# Designing a minibinder for an Escherichia coli adhesin biosynthesis transcription regulatory family protein

Target sequence: MDPQEDFFFFGKSKPYSPVPGSMRDIHFSLLIEISSLHSEKVIMALRGFLVDGYTRKEVCERYSVSPGYFSMALRKLRRTEQAVLQLIPYYVRNREYGSGNLNA

Starting binder: MPIIIEAELSENQIRIIKSILKKYKLKGVEIEKKKEGNKYYLVVTLESVENLEKLIKLLDKIEEEEELSEEEQTAMDDLMQILEEALDEIKAQQ

Folding the sequences together gives this model.
């Protein structure tokens, strides 16, 4: 009998939303390369938003991407980034340089 | 095991989320607004991890199939991030 099976509780601060133009182009290109995203139209829309600083509405209209599909693609790219961040300790494991933020 | 997720969101985002999800008959999921001082919280209560996974899949389907306004899409993105983070934390405890 497990006495700690009452419930899971999660308190979450407000999610961070991406700021238009907040990502450098090389950073974006690397994330796309390792992501599951293949649609050229949605990739151009994401670049317009994250790198070039256009609004979500502007890029969806410009590249003919539905707002819902854009949101799904952005979420997939953010999940790719999270996976990369989780991999970092495995590439610097024999040095402590830069590990403090990832090992908290 | 039941799951309770409390996430700080704007009152407007909480209203939008509740409005979108009211169109669907959710099983094992309760969604409420909580005010504490000058802050507002979305409170999601789920009966199980399976219900959390089903809710995430439903939200994916909504974003894929529904024509959502810019405000609605932003609120749904924030909700999805909150739910996915909670699911990741549950799986990390296994």
């Amino acid at each position: 009998m497990d006495p700690q099976e009452d419930f899971f509780f999660f308190g979450k601060s407000k999610p961070y939303s991406p700021v238009p133009g907040s990502m450098r182009d090389i950073h974006f290109s690397l994330l796309i390369e390792i992501s599951s995203l293949h649609s050229e139209k949605v990739i151009m829309a994401l670049r317009g938003f994250l790198v070039d600083g256009y609004t979500r509405k502007e890029v969806c209209e410009r590249y003919s991407v539905s707002p819902g599909y854009f949101s799904m693609a952005l979420r997939k790219l953010r999940r790719t980034e999270q996976a990369v961040l989780q991999l970092i300790p495995y590439y610097v494991r024999n040095r402590e340089y830069g590990s403090g933020n990832l090992n908290a | 095991m039941p799951i309770i997720i409390e996430a700080e969101l704007s009152e407007n985002q909480i209203r939008i989320i509740k409005s979108i999800l009211k169109k669907y008959k959710l099983k094992g999921v309760e969604i409420e607004k909580k005010k504490e001082g000058n802050k507002y919280y979305l409170v999601v209560t789920l009966e199980s991890v399976e219900n959390l996974e089903k809710l995430i899949k439903l939200l994916d389907k909504i974003e894929e199939e529904e024509e959502l306004s810019e405000e609605e899409q932003t609120a749904m993105d924030d909700l999805m991030q909150i739910l996915e983070e909670a699911l990741d934390e549950i799986k990390a405890q296994q």

All structures and binding outcomes here come from computation, not from measurement.

## 1. Position 80

The starting binder is the initial reference, the best design so far. How does a candidate with valine in place of Met80, in its third helix, compare?

Result: Predicted binding is unchanged, so the reference stays. Valine rests against the target's Arg75 as methionine does, suggesting that this contact does not need a long side chain.

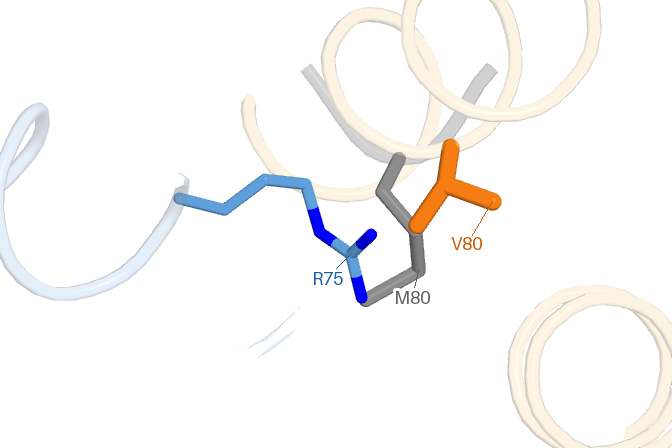
Valine in place of Met80 beside Arg75, with the old side chain gray, the new one orange and target residues blue. The close-ups each come from a single predicted structure, whose polar contacts are dashed; only those that persist from model to model count as bonds in the text.

## 2. Positions 70 and 84

What happens with isoleucine in place of Glu70 and tryptophan in place of Glu84, both in the binder's third helix?

Result: This candidate is a poorer predicted binder and is dropped. Glu70 only grazes the target's Arg56 and Lys57, while Glu84 forms salt bridges with Arg75 and Arg79. Removing acids from these basic surroundings may be costly, but the candidate cannot be placed reliably, so its contacts are unknown.

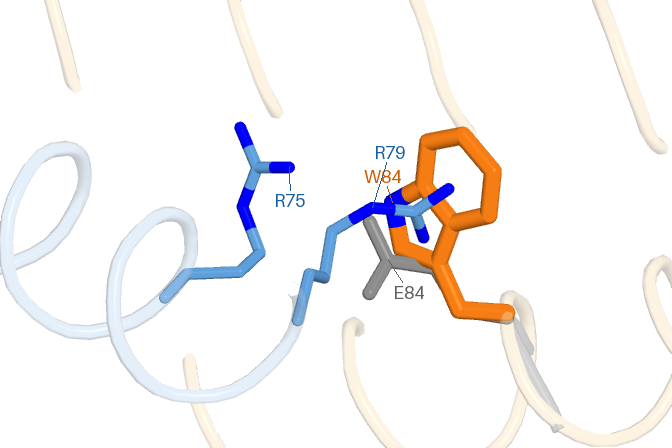
Tryptophan in place of Glu84, overlaid on the earlier pose, with target Arg75 and Arg79.

## 3. Positions 3 and 82

How does the binder fare with valine in place of Ile3, in the first strand, and valine in place of Ile82, in the third helix?

Result: Predicted binding is improved, and this candidate becomes the reference. Val3 keeps the packing on target Phe8 and Phe10, and Val82 touches Ser13 as well as Pro15. The binder's Glu6 gains a backbone hydrogen bond with target Ser13, though salt bridges to Lys12 disappear. Smaller side chains may let the target settle closer, but neither mutation is tested alone.

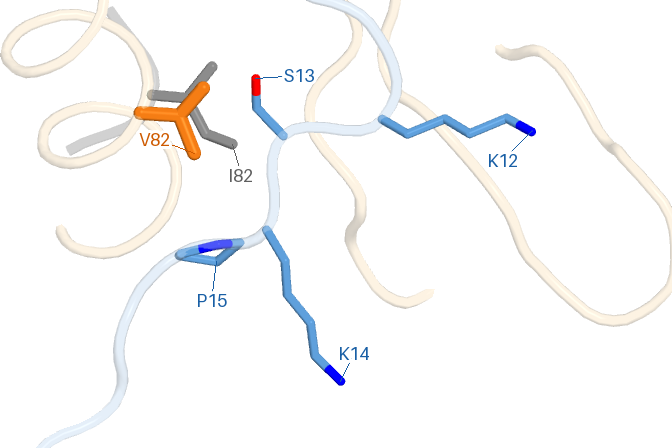
Valine in place of Ile82, with target Lys12 through Pro15.

## 4. Positions 1 and 81

What follows from tyrosine in place of Met1, at the binder's tip, and glutamate in place of Gln81, in the third helix?

Result: The pair is predicted to be harmful and is set aside. Tyr1 picks up the target's Met1 but loses Phe7. Glu81 trades contacts with target Pro15 and Tyr16 for a salt bridge to Arg78, and the pose shifts. The new charge pair apparently cannot offset the losses.

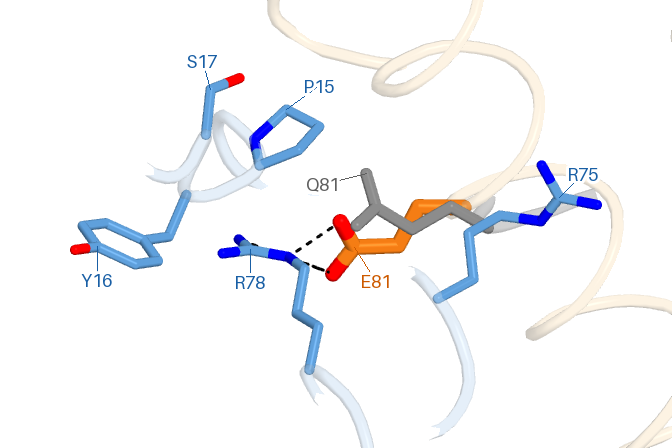
Glutamate in place of Gln81, with target Pro15, Tyr16, Ser17, Arg75 and Arg78.

## 5. Positions 3 and 90

How does leucine in place of both Val3, in the first strand, and Ile90, late in the third helix, affect the binder?

Result: Predicted binding is reduced, and the reference stands. The old residues each pack on target Phe8 and Phe10, whereas the leucines reach only Phe8. Side chains that branch near the backbone, as valine and isoleucine do, may fit these rings better.

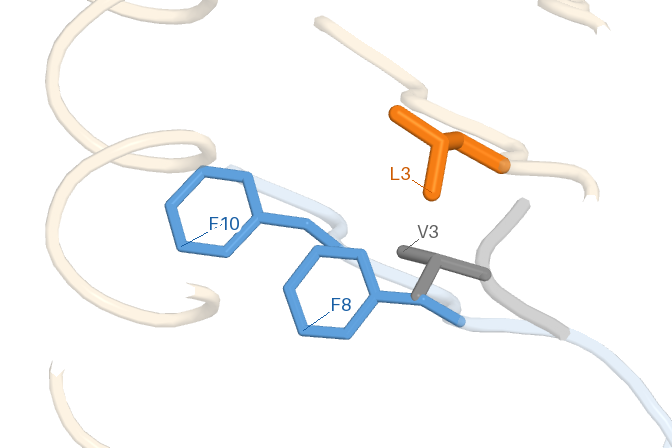
Leucine in place of Val3, with target Phe8 and Phe10.

## 6. Positions 73 and 85

What about lysine in place of Gln73 and histidine in place of Glu85, both in the binder's third helix?

Result: The candidate is a poorer predicted binder and is not kept. Gln73 packs on target Gly68, but lysine merely brushes Pro67, and histidine gives up the salt bridge from Glu85 to target Arg78. Both mutations make the helix more positive, which may suit this basic surface badly.

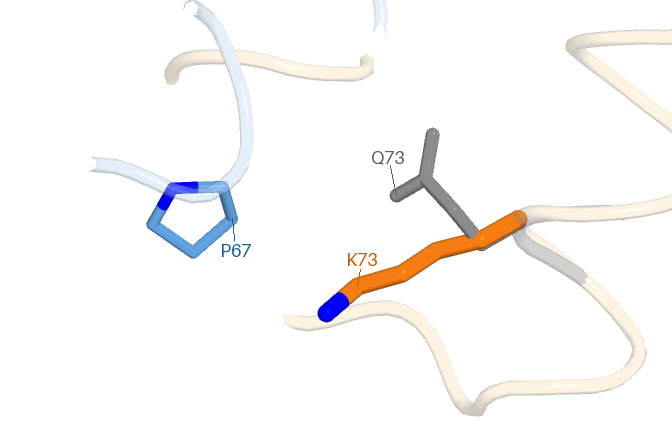
Lysine in place of Gln73 near target Pro67, with the old binder overlaid on the new pose.

## 7. Position 73

What does methionine in place of the binder's Gln73 do alone?

Result: This mutation is predicted to be helpful and enters the reference. Methionine packs on target Arg56 and Pro67 instead of Gly68, while the binder's Glu64 gains hydrogen bonds to Ser66 and Gly68. A flexible nonpolar chain plausibly suits the proline ring and the arginine's hydrocarbon stem.

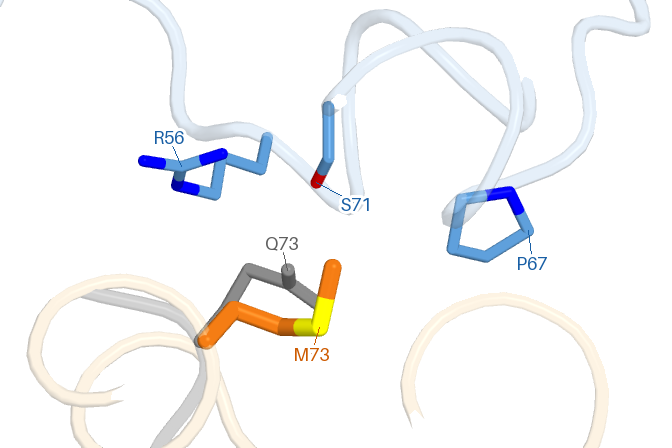
Methionine in place of Gln73, with target Arg56, Pro67 and Ser71 and the old binder overlaid on the new pose.

## 8. Position 73

How does leucine in place of the binder's Met73 compare?

Result: Predicted binding is reduced, so methionine stays. Leucine touches target Pro67 and Gly68 but misses Arg56, and the binder's Glu70 loses its hydrogen bond to the Arg56 backbone. Reach and shape seem to matter as well as hydrophobicity.

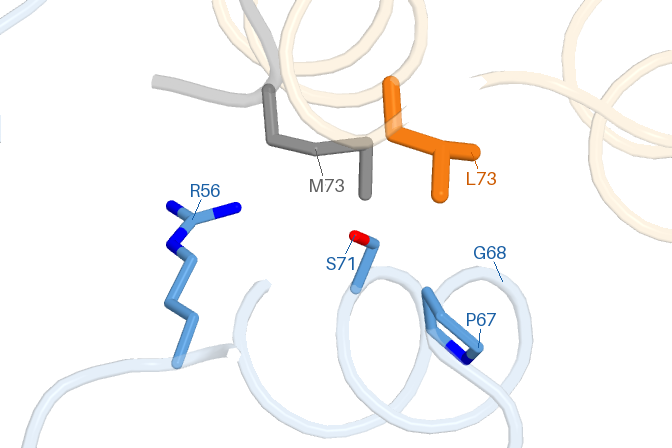
Leucine in place of Met73, with target Arg56, Pro67, Gly68 and Ser71.

## 9. Position 70

What is the effect of leucine in place of Glu70, in the binder's third helix?

Result: The mutation is predicted to be very harmful and is discarded. In the current reference, Glu70 hydrogen-bonds to the backbone of target Arg56 and Lys57. Leucine packs on Lys57 and Pro67, but its side chain cannot accept hydrogen bonds, a likely reason for the decline.

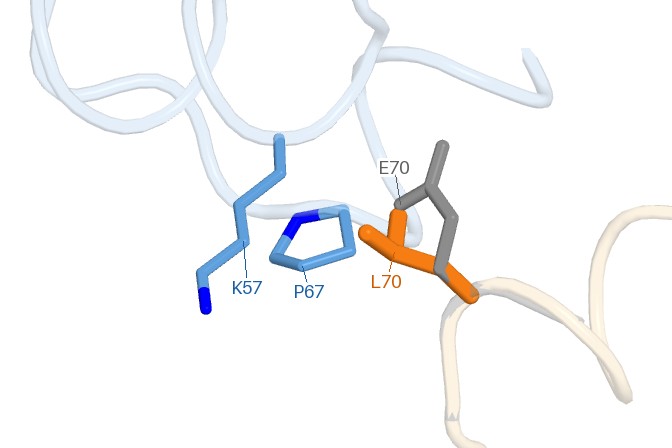
Leucine in place of Glu70, with target Lys57 and Pro67 and the old binder overlaid on the new pose.

## 10. Position 6

How does a candidate with lysine in place of Glu6, in the first strand, perform?

Result: It is a far poorer predicted binder, and Glu6 is retained. Glutamate pairs backbone to backbone with target Phe10, Lys12 and Ser13, while lysine pairs with Phe9 and Gly11. The binder's Pro2 likewise switches from Phe8 to Phe7. The strands appear to slip by one residue, perhaps because the new positive charge disfavors target Lys12.

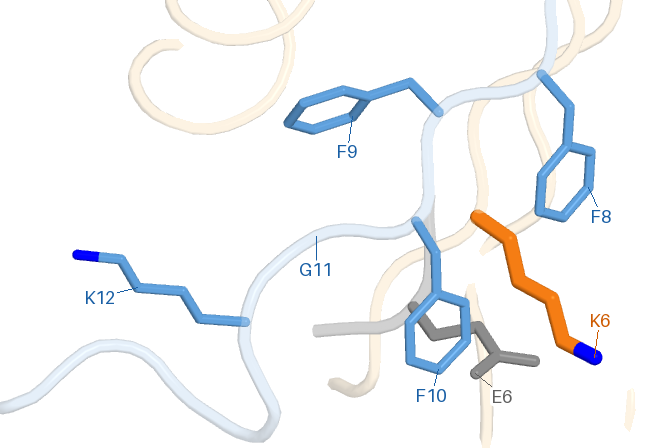
Lysine in place of Glu6, with target Phe8 through Lys12.

## 11. Positions 63 and 70

What comes of glutamine in place of Glu63, in the binder's second helix, and aspartate in place of Glu70?

Result: This is a better predicted binder and becomes the reference. Gln63 meets target Arg75 with a hydrogen bond rather than a salt bridge. Asp70 still bonds to the Arg56 backbone, and the binder's Thr74 gains a hydrogen bond to that arginine. The shorter acid may draw the helix closer, though either mutation could be responsible.

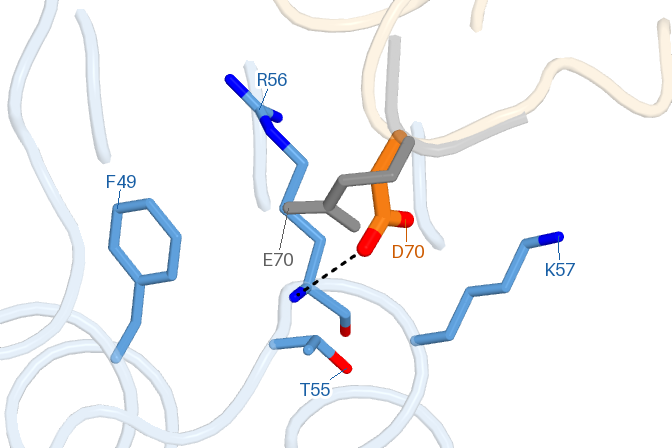
Aspartate in place of Glu70, with target Phe49, Thr55, Arg56 and Lys57.

## 12. Positions 80 and 88

What happens with tryptophan in place of Met80 and tyrosine in place of Asp88, both in the binder's third helix?

Result: Predicted binding is greatly reduced, and neither is kept. Met80 packs on target Arg75 and Asp88 forms a salt bridge with Arg79, but neither aromatic replacement holds a stable contact. Added bulk, lost charge or both could be the cause.

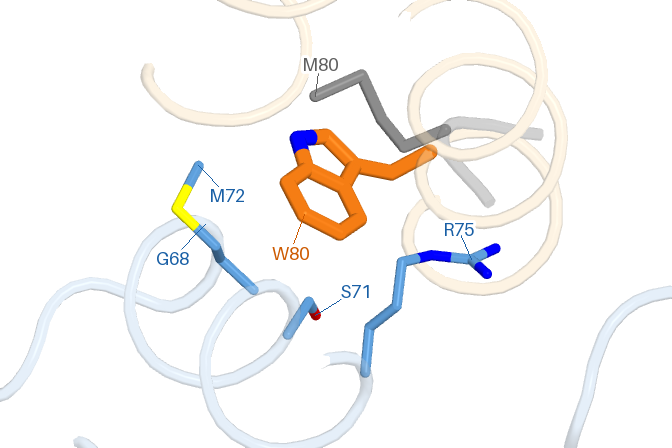
Tryptophan in place of Met80, with target Gly68, Ser71, Met72 and Arg75.

## 13. Position 88

How does tryptophan in place of the binder's Asp88 fare alone?

Result: It is predicted to be strongly harmful, so the reference holds. Tryptophan packs on target Gln82 and Gln86 instead of pairing with Arg79, and the binder's distant Asp70 loses its hydrogen bond to Arg56. The salt bridge may help position the whole helix, which would also fit the tyrosine candidate.

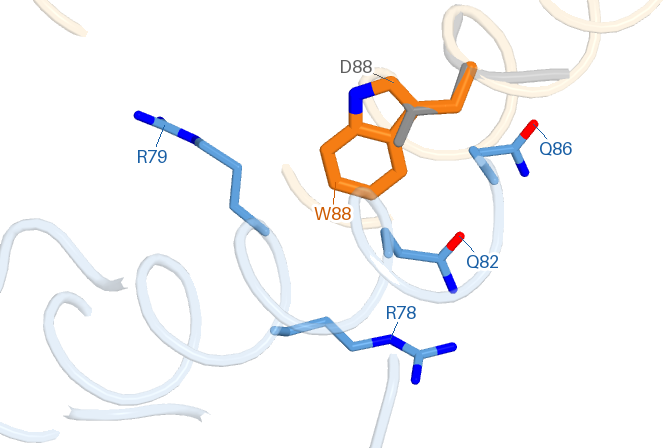
Tryptophan in place of Asp88, with target Arg78, Arg79, Gln82 and Gln86 and the old binder overlaid on the new pose.

## 14. Positions 1 and 80

How does the binder respond to proline in place of Met1 and leucine in place of Met80?

Result: The pair is predicted to be harmless but brings no gain and is not adopted. Pro1 keeps target Asp6 and Phe8 while losing Phe7, a contact that therefore seems dispensable here. Leu80 preserves the packing on Arg75.

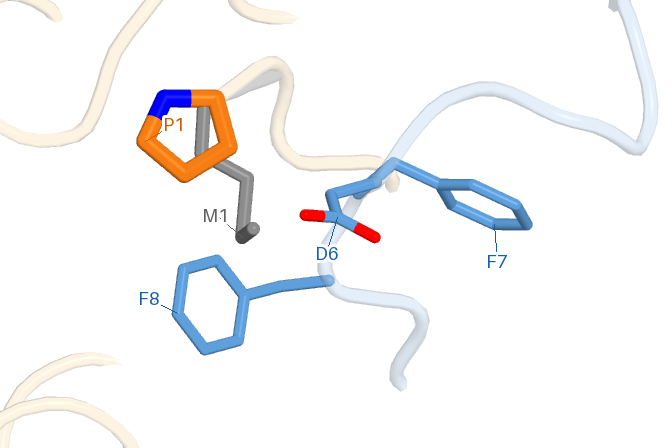
Proline in place of Met1, with target Asp6, Phe7 and Phe8.

## 15. Position 80

What does leucine in place of the binder's Met80 do by itself?

Result: Predicted binding is unchanged, as is the reference. Leucine lies against target Arg75 as methionine and valine do, suggesting that various aliphatic side chains suffice.

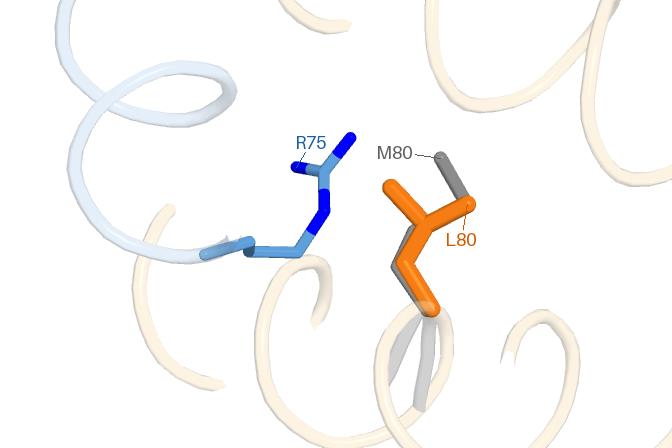
Leucine in place of Met80, with target Arg75.

## 16. Position 7

What about valine in place of Ala7, in the binder's first strand?

Result: The candidate is an equivalent predicted binder, so alanine stays. Alanine hardly reaches target Ser13, while the larger valine packs on Pro15. The added contact brings no evident benefit.

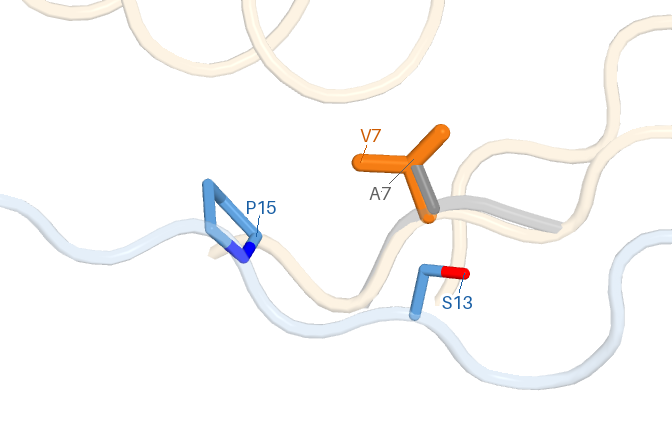
Valine in place of Ala7, with target Ser13 and Pro15.

## 17. Position 85

How does isoleucine in place of Glu85, in the binder's third helix, compare?

Result: This mutation is predicted to be harmless, and the reference is kept. Glu85 now only skims target Gln82, so there is probably little to lose. Isoleucine packs on Arg79, while the binder's Glu64 loses its hydrogen bond to Ser66.

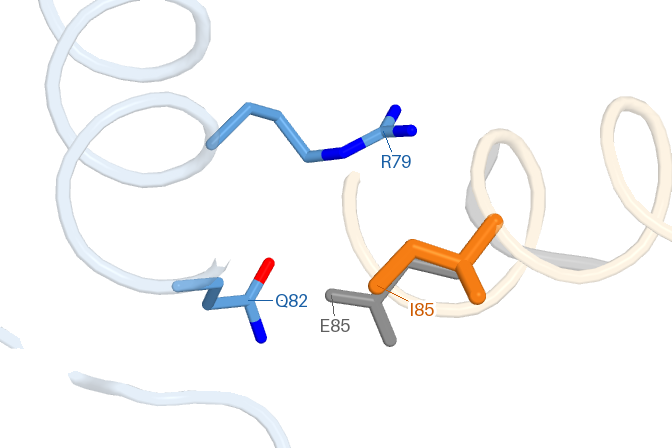
Isoleucine in place of Glu85, with target Arg79 and Gln82.

## 18. Positions 36 and 84

What follows from asparagine in place of Glu36, in the binder's second strand, and alanine in place of Glu84?

Result: Predicted binding is sharply reduced, and both glutamates remain. Glu36 forms a salt bridge with target Lys12, and Glu84 does so with Arg75 and Arg79. Neither neutral replacement keeps a steady contact. Lost charge pairing is the likely cause, though each mutation's share is unknown.

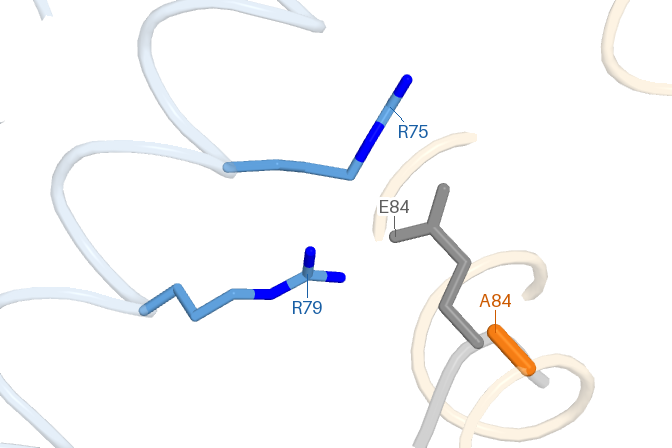
Alanine in place of Glu84, with target Arg75 and Arg79.

## 19. Positions 41 and 86

What is the effect of phenylalanine in place of Tyr41, in the binder's third strand, and proline in place of Ala86, in its third helix?

Result: This candidate is a much poorer predicted binder and is dropped. Position 41 still packs on target Lys12 and position 86 on Phe10, so direct contacts explain little. Proline may distort the helix, which would fit the binder's Val82 losing target Ser13, but the mutations are not separated.

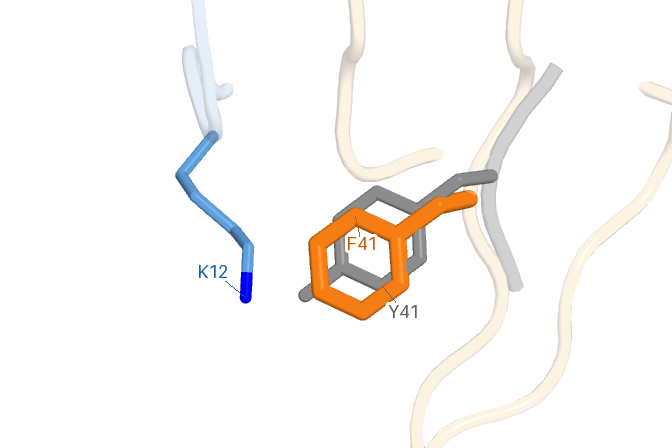
Phenylalanine in place of Tyr41, with target Lys12.

## What this target wants from a binder

The best design is candidate 11, which carries Val3, Gln63, Asp70, Met73 and Val82. It is a far better predicted binder than the start, with a confidently modelled interface.

Final binder: MPVIIEAELSENQIRIIKSILKKYKLKGVEIEKKKEGNKYYLVVTLESVENLEKLIKLLDKIQEEEELSDEEMTAMDDLMQVLEEALDEIKAQQ

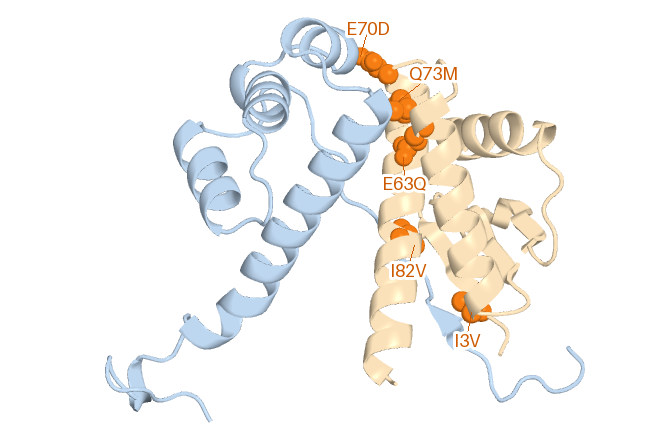
The final complex, with the target pale blue, the binder pale orange and side chains that differ from the start as orange spheres.

The predictions favor a first strand paired with the target's Phe8 to Ser13 stretch, with glutamate at binder position 6. They favor compact nonpolar residues alongside it: Val3 and Ile90 against target Phe8 and Phe10, and Val82 against Ser13 and Pro15.

Around the target's basic residues, they favor acids: binder Glu36 for Lys12, Glu84 for Arg75 and Arg79, and Asp88 for Arg79. Binder Asp60 and Asp77 also form salt bridges but are never varied, while neutral glutamine serves at 63. Near target Arg56, the preference is for a hydrogen-bond acceptor at binder position 70 and flexible methionine at 73. Positions 1, 7, 80 and 85 tolerate some nonpolar replacements.

The predictions argue against lysine at 6, leucine at 70 or 73, and large aromatics at 88. On the less direct evidence of paired mutations, they also discourage leucine at 3 and 90, removing the acids at 36 and 84, and proline within the third helix.